A nanobody against the helical face of a reverse transcriptase zinc-binding domain-containing protein

The surface covered by the binder is a helical face of the target, a reverse transcriptase zinc-binding domain-containing protein. It mixes aromatic and aliphatic side chains with several glutamates, so it offers both greasy patches and negative charge. The binder is a nanobody, which meets this face with its three variable loops, CDR1, CDR2 and CDR3. Structures and outcomes alike are computed: each judgement of binding comes from a score predicted for the modelled interface, not from a measurement.

Target sequence: MYPKMSPICWKCKKKEGTYYHMWWSCPEARKYWLKIKEWLQGITNEQLELEPELFQLGIFKKKYVKSTKYLLLYILTAARIAFAQCWKQPSIPSEKLIIQKVMSCAEMDTLTLSLKDKEASIFYKVWEQWYNWIERR

Starting nanobody sequence: EVQLVESGGGVVQPGGSLRLSCAASGSKRPFIIPAWYRQAPGKQRELVALITYSGSTKSADSVKGRFTISRVNAKDTVYLQMNSLRPEDTALYYCYMFNLRNGRRYEYWGQGTLVTVSS

A model of the two together, with the target as the first chain:
Amino acid sequence: MYPKMSPICWKCKKKEGTYYHMWWSCPEARKYWLKIKEWLQGITNEQLELEPELFQLGIFKKKYVKSTKYLLLYILTAARIAFAQCWKQPSIPSEKLIIQKVMSCAEMDTLTLSLKDKEASIFYKVWEQWYNWIERR
Amino acid sequence: EVQLVESGGGVVQPGGSLRLSCAASGSKRPFIIPAWYRQAPGKQRELVALITYSGSTKSADSVKGRFTISRVNAKDTVYLQMNSLRPEDTALYYCYMFNLRNGRRYEYWGQGTLVTVSS
Repeated sequence: MYPKMSPICWKCKKKEGTYYHMWWSCPEARKYWLKIKEWLQGITNEQLELEPELFQLGIFKKKYVKSTKYLLLYILTAARIAFAQCWKQPSIPSEKLIIQKVMSCAEMDTLTLSLKDKEASIFYKVWEQWYNWIERR
Repeated sequence: EVQLVESGGGVVQPGGSLRLSCAASGSKRPFIIPAWYRQAPGKQRELVALITYSGSTKSADSVKGRFTISRVNAKDTVYLQMNSLRPEDTALYYCYMFNLRNGRRYEYWGQGTLVTVSS
């Protein structure tokens, strides 16, 4: 039985729990980010590559229309928050937790936005993609 | 099409309680920040309470501590538990929700359910 404070990764329990391993190279972390990639492809209808620059740092190597770019950033941010919340747990975040974090982002934007200017219009285009996907899943 | 149906209104004595419900039909899309509004005769419609998907709430100061909004996300149903009712709570209560479609905001209102607080 491994102690809870072992330097071994909390999720895979096979390798040292370095920062890079825990966030990216761990097989459990890879399962999580692959799921997020597949969700994003279904939401945006864009082809994405599983790259740490995009998923961890929000660095785009491809051009996207503004509404798609913002949506990718919001969802990836929510996904990182959910992952950090489960940091010391052997499991990756549940689908329910990820959806809750994304919904919180959408609703925070709604509560703070002025509905009279063009930024409100881009907000509707950004989040419409998410709500369309939620309806059909 | 999308329809909101309120229920639970009625006549109650001061200090009494009522539970309003609002059920959405015609859409499986979660509504963004569903809310209850009310309108007393000769007054403008005012927000009573709203609730987020995660369960965070905001209420008008006049009902704070007495009214509790809740939601059941799986059923697209929203409730308003009204306690310690006062005559000034007498109003037509409306369920409100919106969604996003074609880059636009679409708002939905119920027909209203009447709450009367009197001796």

Both chains are numbered sequentially, not by an antibody scheme. In the starting model, R29 of CDR1 formed a salt bridge with the target's E135 and a hydrogen bond to its N132, while I32 and I33 lay against Y131 and the E107–L111 stretch. In CDR2, Y53 sat by I99 and M103. In CDR3, L100 filled a patch formed by Y124, W127, E128 and Y131, and the backbones of N102 and G103 hydrogen-bonded to E128. Variants were built one after another, each on the running best.

The first variant combined Y53H with R105L. Binder Y53 touched target I99 and M103 and made a backbone hydrogen bond to E107; R105 lay against Y124. The pair was computed to be unfavorable, and the starting design was kept. The model gave no reliable placement for the new side chains. Histidine is smaller and more polar than tyrosine, which may suit the nonpolar I99 and M103 less well, though the edits were not separated.

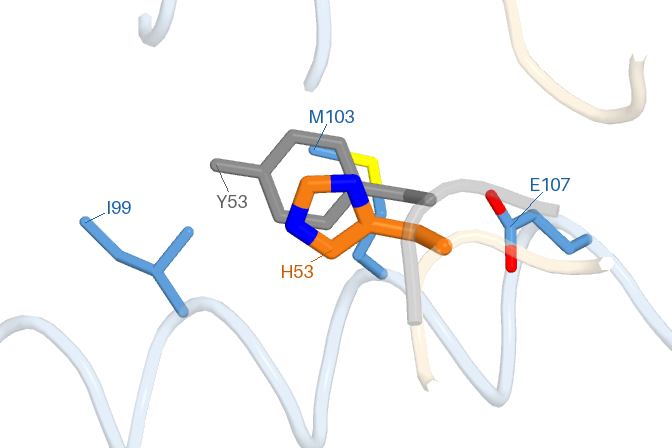
Close-up of Y53H near target residues I99, M103 and E107, with the old side chain in gray, the new one in orange and the target's residues in blue. In every panel, a dashed line is a polar contact in that particular model; the description keeps to bonds found in a majority of the models.

The next variant carried K28R, P30D, I33V and F98V. K28 made only slight contact with E135, P30 rested on I134, I33 touched E107, T110 and L111, and F98 covered T110. Predicted affinity fell, and none of the edits was kept. The new contacts could not be read with confidence. One plausible cost is P30D, which exchanged a nonpolar ring for a charged group beside I134.

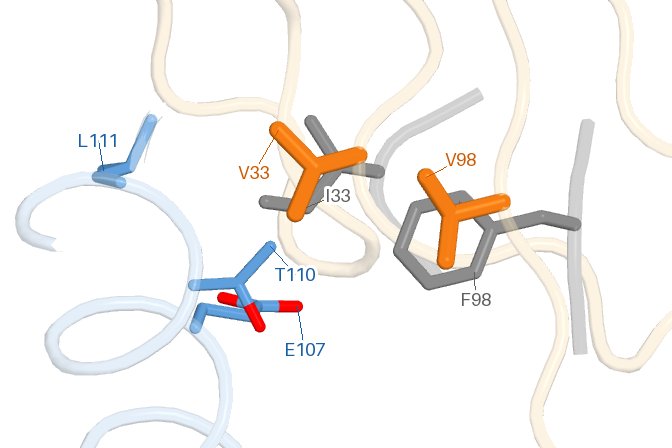
Close-up of I33V and F98V near target residues E107, T110 and L111.

P30A and R101G were then tried together. P30 still rested on I134, and R101 had only a marginal contact with E128. The calculation favored this variant by a large margin, and both edits were carried forward. A30 now lay against E135, and G101 remained at the margin of E128. Elsewhere, T52 gained a hydrogen bond to E107 and Y53 reached Y131 and I134, while R29 lost its polar links to N132 and E135 and I33 lost E107. The gain may reflect this fuller use of CDR2, but neither edit can be credited alone.

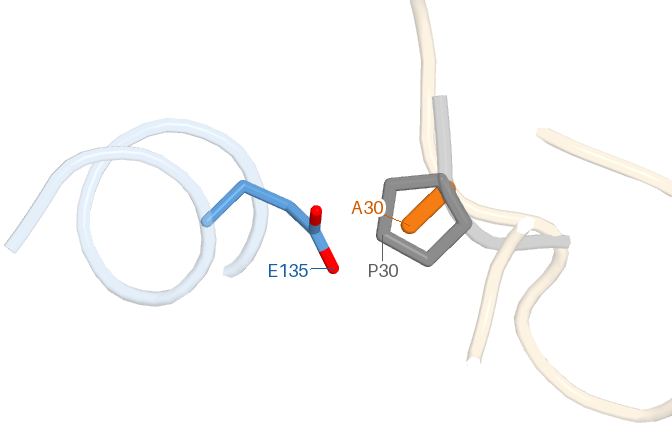
Close-up of P30A near target residue E135, with the old binder laid onto the new pose.

On this running best, a variant introduced I32Q, S54P, G103P and R105E. I32 lay on Y131; S54 hydrogen-bonded to E107 through both backbone and side chain; the G103 backbone hydrogen-bonded to E128; and R105 lay against Y124. The combination was predicted to be strongly deleterious and was dropped. Its pose was too uncertain to give new contacts. Proline stiffens the backbone, a likely handicap at positions 54 and 103, where the backbone itself held the target.

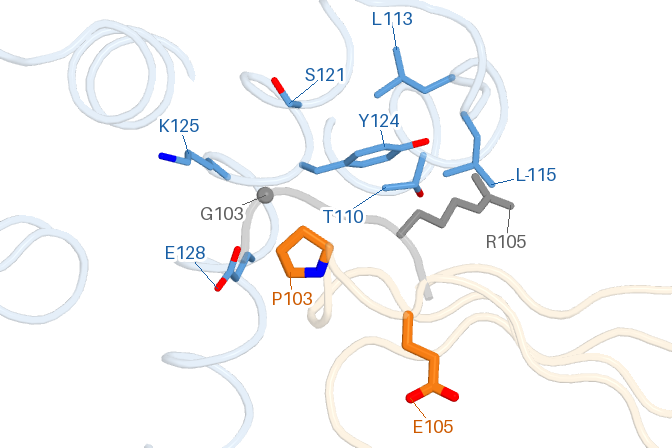
Close-up of G103P and R105E, laid onto the earlier design's pose, near target residues including T110, S121, Y124 and E128.

A30K, L50E and G103E followed. A30 touched E135, L50 sat on L111, and the G103 backbone kept its hydrogen bond to E128. Predicted affinity fell sharply, so the running best stood. No trustworthy contacts were available for the new residues. The two added acids are the likelier burden, since one would face a leucine and the other would lie near the like-charged E128.

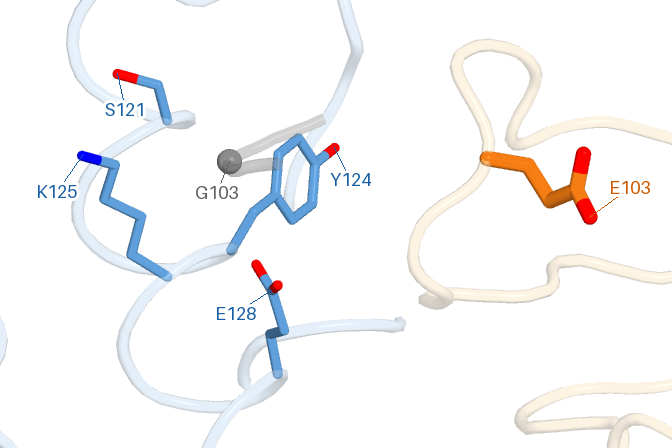
Close-up of G103E, laid onto the earlier design's pose, near target residues S121, Y124, K125 and E128.

Another variant joined I32L, S56L, G101I and R105E. I32 lay on Y131, S56 and G101 had only slight contacts with E107 and E128 respectively, and R105 covered Y124. The calculation disfavored this set heavily, and it was not retained. The modelled interface was again unresolved. R105E reverses a positive charge on a face rich in glutamates, which probably contributed, though three other edits accompanied it.

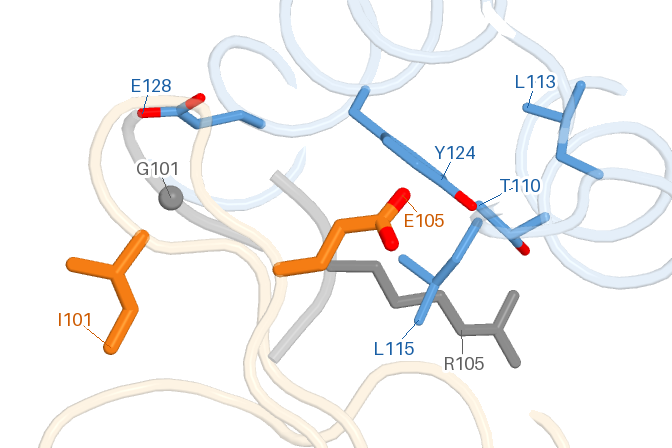
Close-up of R105E and G101I, laid onto the earlier design's pose, near target residues including T110, Y124 and E128.

I33E, P34R and N99R were introduced next. I33 touched T110 and L111, whereas P34 and N99 had no steady contact with the target. The variant was predicted to strengthen binding, and all three edits joined the running best. E33 kept only slight contact with T110 and L111, and R34 and R99 still made no steady contact. The contacts therefore do not explain the improvement, nor do they show which edit produced it.

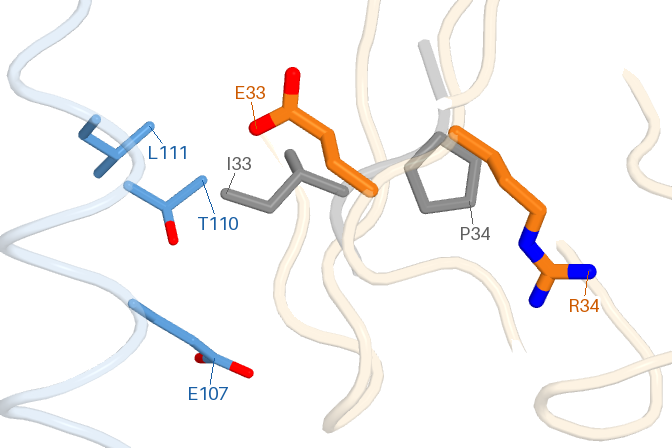
Close-up of I33E and P34R near target residues E107, T110 and L111.

A variant with R29N, L50F, L100M and N102Y altered all three loops. R29 again had its hydrogen bond to N132 and salt bridge with E135; L50 grazed L111; L100 lay among Y124, W127 and E128; and the N102 backbone hydrogen-bonded to E128. It was computed to be highly unfavorable and was set aside. The new side chains had no dependable placement. Asparagine is uncharged and cannot replace arginine's salt bridge with E135, which is one probable loss among several.

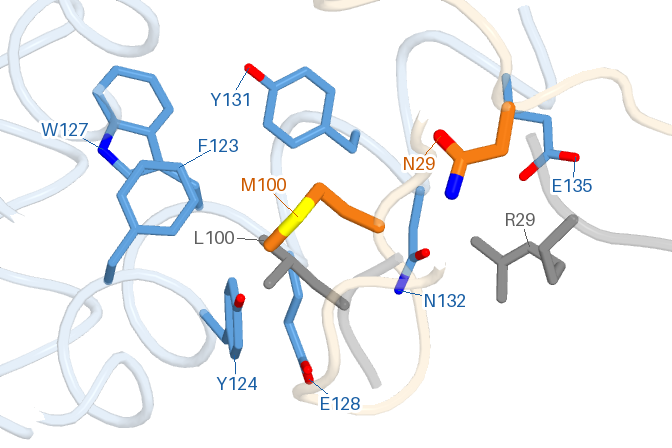
Close-up of L100M and R29N near target residues including Y124, W127, Y131, N132 and E135.

The following variant combined A30P, which restored the original proline, with F31I, K58Q and F98A. The A30 backbone hydrogen-bonded to E135, K58 lay on L111 and F98 on T110; F31 had no steady contact. Predicted affinity rose, and all four edits were adopted. P30 now touched Y131 and E135, Q58 only grazed L111, and I31 and A98 made no steady contact. I32 gained T110, and Y53 gained contact and a hydrogen bond with E135. These gains may outweigh the lost contacts of K58 and F98, but the edits remain unseparated.

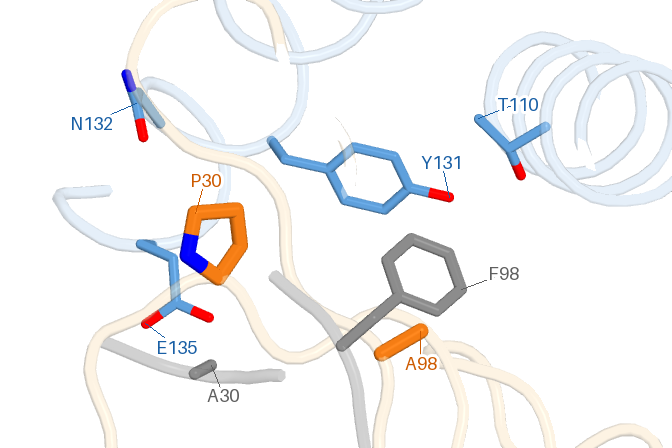
Close-up of A30P and F98A near target residues T110, Y131, N132 and E135.

K28T and E33P were tested as a pair in CDR1. K28 had no steady target contact, and E33 only brushed T110 and L111. The variant was predicted to weaken binding greatly, so neither edit was kept. Neither T28 nor P33 made a steady contact. So small a loss does not account for so large a fall; proline's rigidity might have disturbed the loop, but the contacts cannot show this.

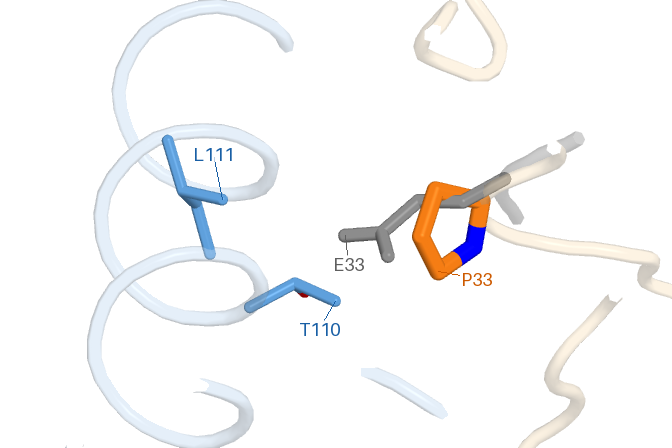
Close-up of E33P near target residues T110 and L111.

R29P, E33Q, Y53D and G103D came next. R29 lay against E135 and E33 grazed T110 and L111. Y53 touched M103, Y131, I134 and E135, with a hydrogen bond to E135, and the G103 backbone hydrogen-bonded to E128. The calculation strongly disfavored the combination, leaving the running best unchanged. Its contacts could not be assigned. Y53D removes an aromatic ring and adds negative charge near E135, a likely penalty.

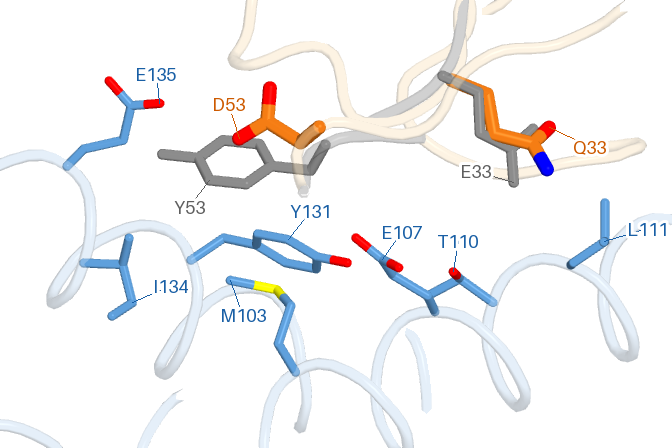
Close-up of Y53D and E33Q, laid onto the earlier design's pose, near target residues including M103, T110, Y131 and E135.

A variant then paired T52R with G101K. T52 touched and hydrogen-bonded to E107, while G101 made slight contact with E128. The change was predicted to be essentially neutral, and the running best was retained. R52 still lay against E107 but without the hydrogen bond, and K101 stayed marginal. New links formed from G103 to S121, R104 to E119 and R105 to E119, while I32 lost T110 and R105 lost its hydrogen bond to the T110 backbone. Gains and losses may simply have offset one another.

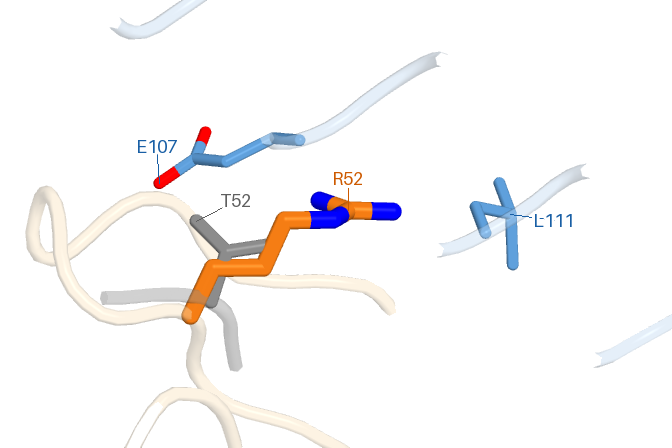
Close-up of T52R near target residues E107 and L111.

R29Q, G101N, N102F and G103L were combined next. R29 lay against E135, G101 was marginal to E128, and the backbones of N102 and G103 both hydrogen-bonded to E128. Predicted affinity dropped steeply, and the edits were discarded. No confident contacts emerged. Bulky side chains at 102 and 103 may have disturbed the backbone that held E128.

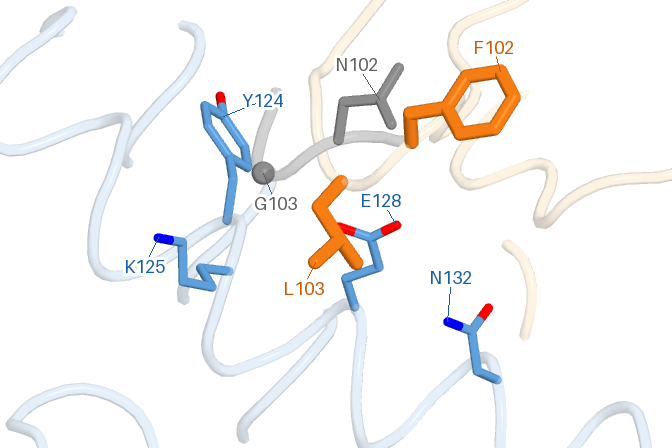
Close-up of G103L and N102F, laid onto the earlier design's pose, near target residues Y124, K125, E128 and N132.

Another set brought back Y53H, now with S54R and N102D. Y53 spanned M103, Y131, I134 and E135 and hydrogen-bonded to E135; S54 hydrogen-bonded to E107 through backbone and side chain; the N102 backbone did so to E128. The set was computed to be severely unfavorable and was not adopted. The model left its interface undefined. N102D would bring a negative charge near E128, a plausible source of repulsion.

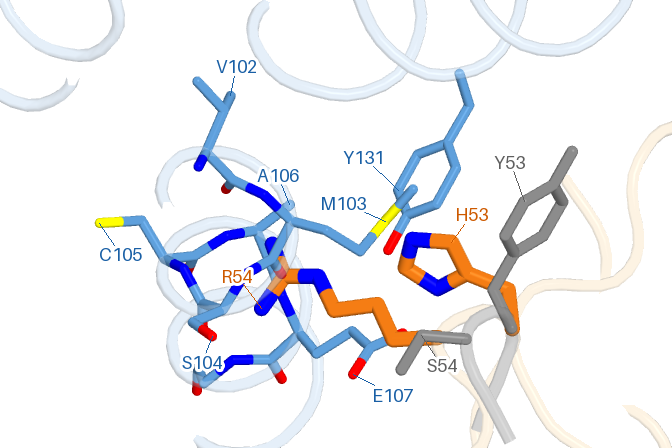
Close-up of Y53H and S54R, laid onto the earlier design's pose, near target residues including M103, E107 and Y131.

P30I, G101Y, G103D and R105Q were then introduced. P30 touched Y131 and E135, G101 grazed E128, and the G103 backbone hydrogen-bonded to E128. The R105 side chain hydrogen-bonded to the T110 backbone and lay on S114 and Y124. Binding was predicted to weaken markedly, and the running best held. The new arrangement was not resolved. Glutamine is shorter than arginine and lacks its charge, so R105Q may have surrendered part of that anchorage.

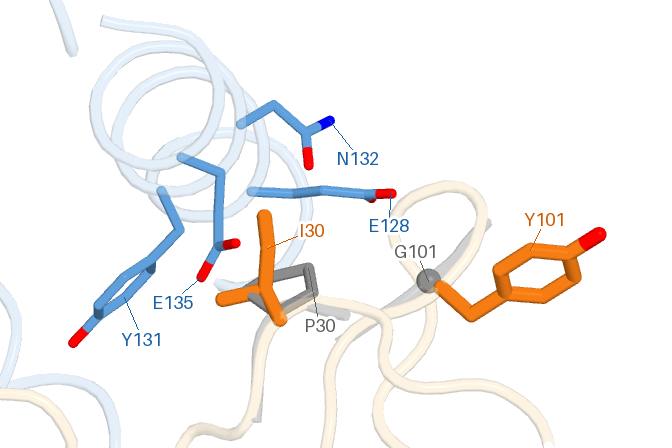
Close-up of P30I and G101Y, laid onto the earlier design's pose, near target residues E128, Y131, N132 and E135.

The next variant held I32Q, E33A, Y53L and G101Y. I32 lay on T110 and Y131, E33 brushed T110 and L111, Y53 kept its contacts around M103, Y131, I134 and E135, and G101 was marginal to E128. The calculation judged it strongly deleterious, and nothing was carried forward. Its contacts were uncertain. Leucine is nonpolar but has neither the ring nor the hydroxyl of tyrosine, so Y53L could not preserve the hydrogen bond to E135.

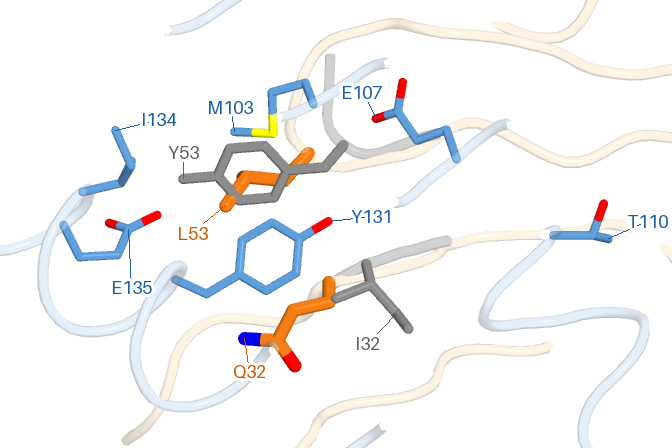
Close-up of Y53L and I32Q near target residues including M103, T110, Y131 and E135.

R29H, T52K, G101K and G103Y formed another combination. R29 lay on E135, T52 touched and hydrogen-bonded to E107, G101 was marginal to E128, and the G103 backbone hydrogen-bonded to E128. A large loss of affinity was predicted, and the edits were rejected. No new contacts could be trusted. G101K had already appeared in a neutral pair, so suspicion falls more on the others, perhaps the bulk added by G103Y.

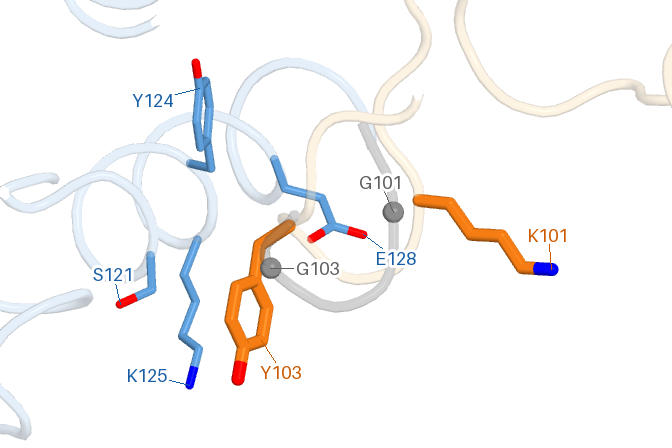
Close-up of G103Y and G101K, laid onto the earlier design's pose, near target residues S121, Y124, K125 and E128.

A smaller variant joined I32L to G103Q. I32 lay on T110 and Y131, and the G103 backbone hydrogen-bonded to E128. Even this pair was predicted to be highly deleterious, and the running best remained in place. The pose again gave no reliable contacts. Isoleucine and leucine are similar in size and polarity, so the loss of glycine's flexibility at 103 is the likelier cause, though not an isolated one.

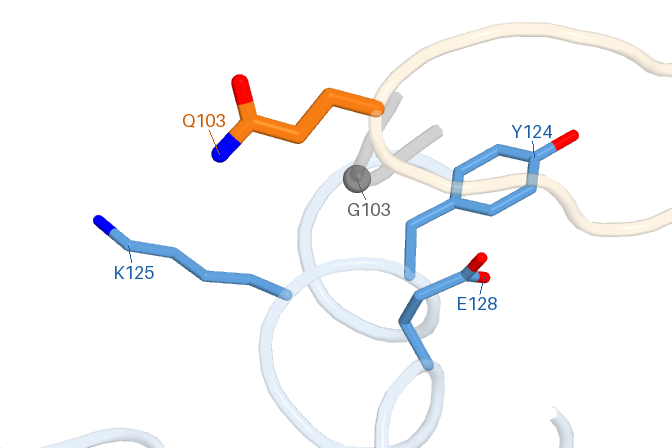
Close-up of G103Q near target residues Y124, K125 and E128.

The overall best was therefore the variant that introduced A30P, F31I, K58Q and F98A. Relative to the start it carries F31I, I33E, P34R, K58Q, F98A, N99R and R101G, with P30 restored, and its predicted affinity is far higher.

Final nanobody sequence: EVQLVESGGGVVQPGGSLRLSCAASGSKRPIIERAWYRQAPGKQRELVALITYSGSTQSADSVKGRFTISRVNAKDTVYLQMNSLRPEDTALYYCYMARLGNGRRYEYWGQGTLVTVSS

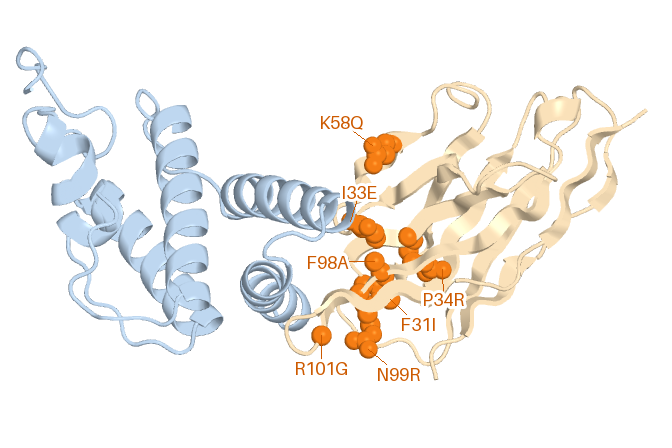
The whole final complex, with the target in pale blue, the binder in pale orange and the side chains that differ from the start as orange spheres.

The predictions favor a binder that matches the mixed character of this helical face. In CDR2, position 53 wants an aromatic side chain that can also hydrogen-bond: Y53 joins M103, Y131 and I134 to E135, and histidine, aspartate and leucine all appeared in disfavored variants. Small, polar S54 suits E107. T52 does too, although T52R was tolerated alongside G101K. In CDR3, L100 supplies a nonpolar side chain for Y124, W127 and Y131, and the backbones of N102 and G103 hold E128. Glycine appears important at 103, since every variant that replaced it was strongly disfavored, though always with other edits present. Position 105 favors a long, positively charged arginine; leucine, glutamate and glutamine all accompanied losses. In CDR1, arginine at 29 complements E135, and isoleucine at 32 covers T110 and Y131. Position 30 is less settled, since both alanine and proline occurred in improved designs. The main things to avoid are added negative charge near E128 and E135, and bulk or rigidity where the binder's backbone holds the target. Because most edits were tested in groups, these remain preferences inferred from predictions, best checked one substitution at a time.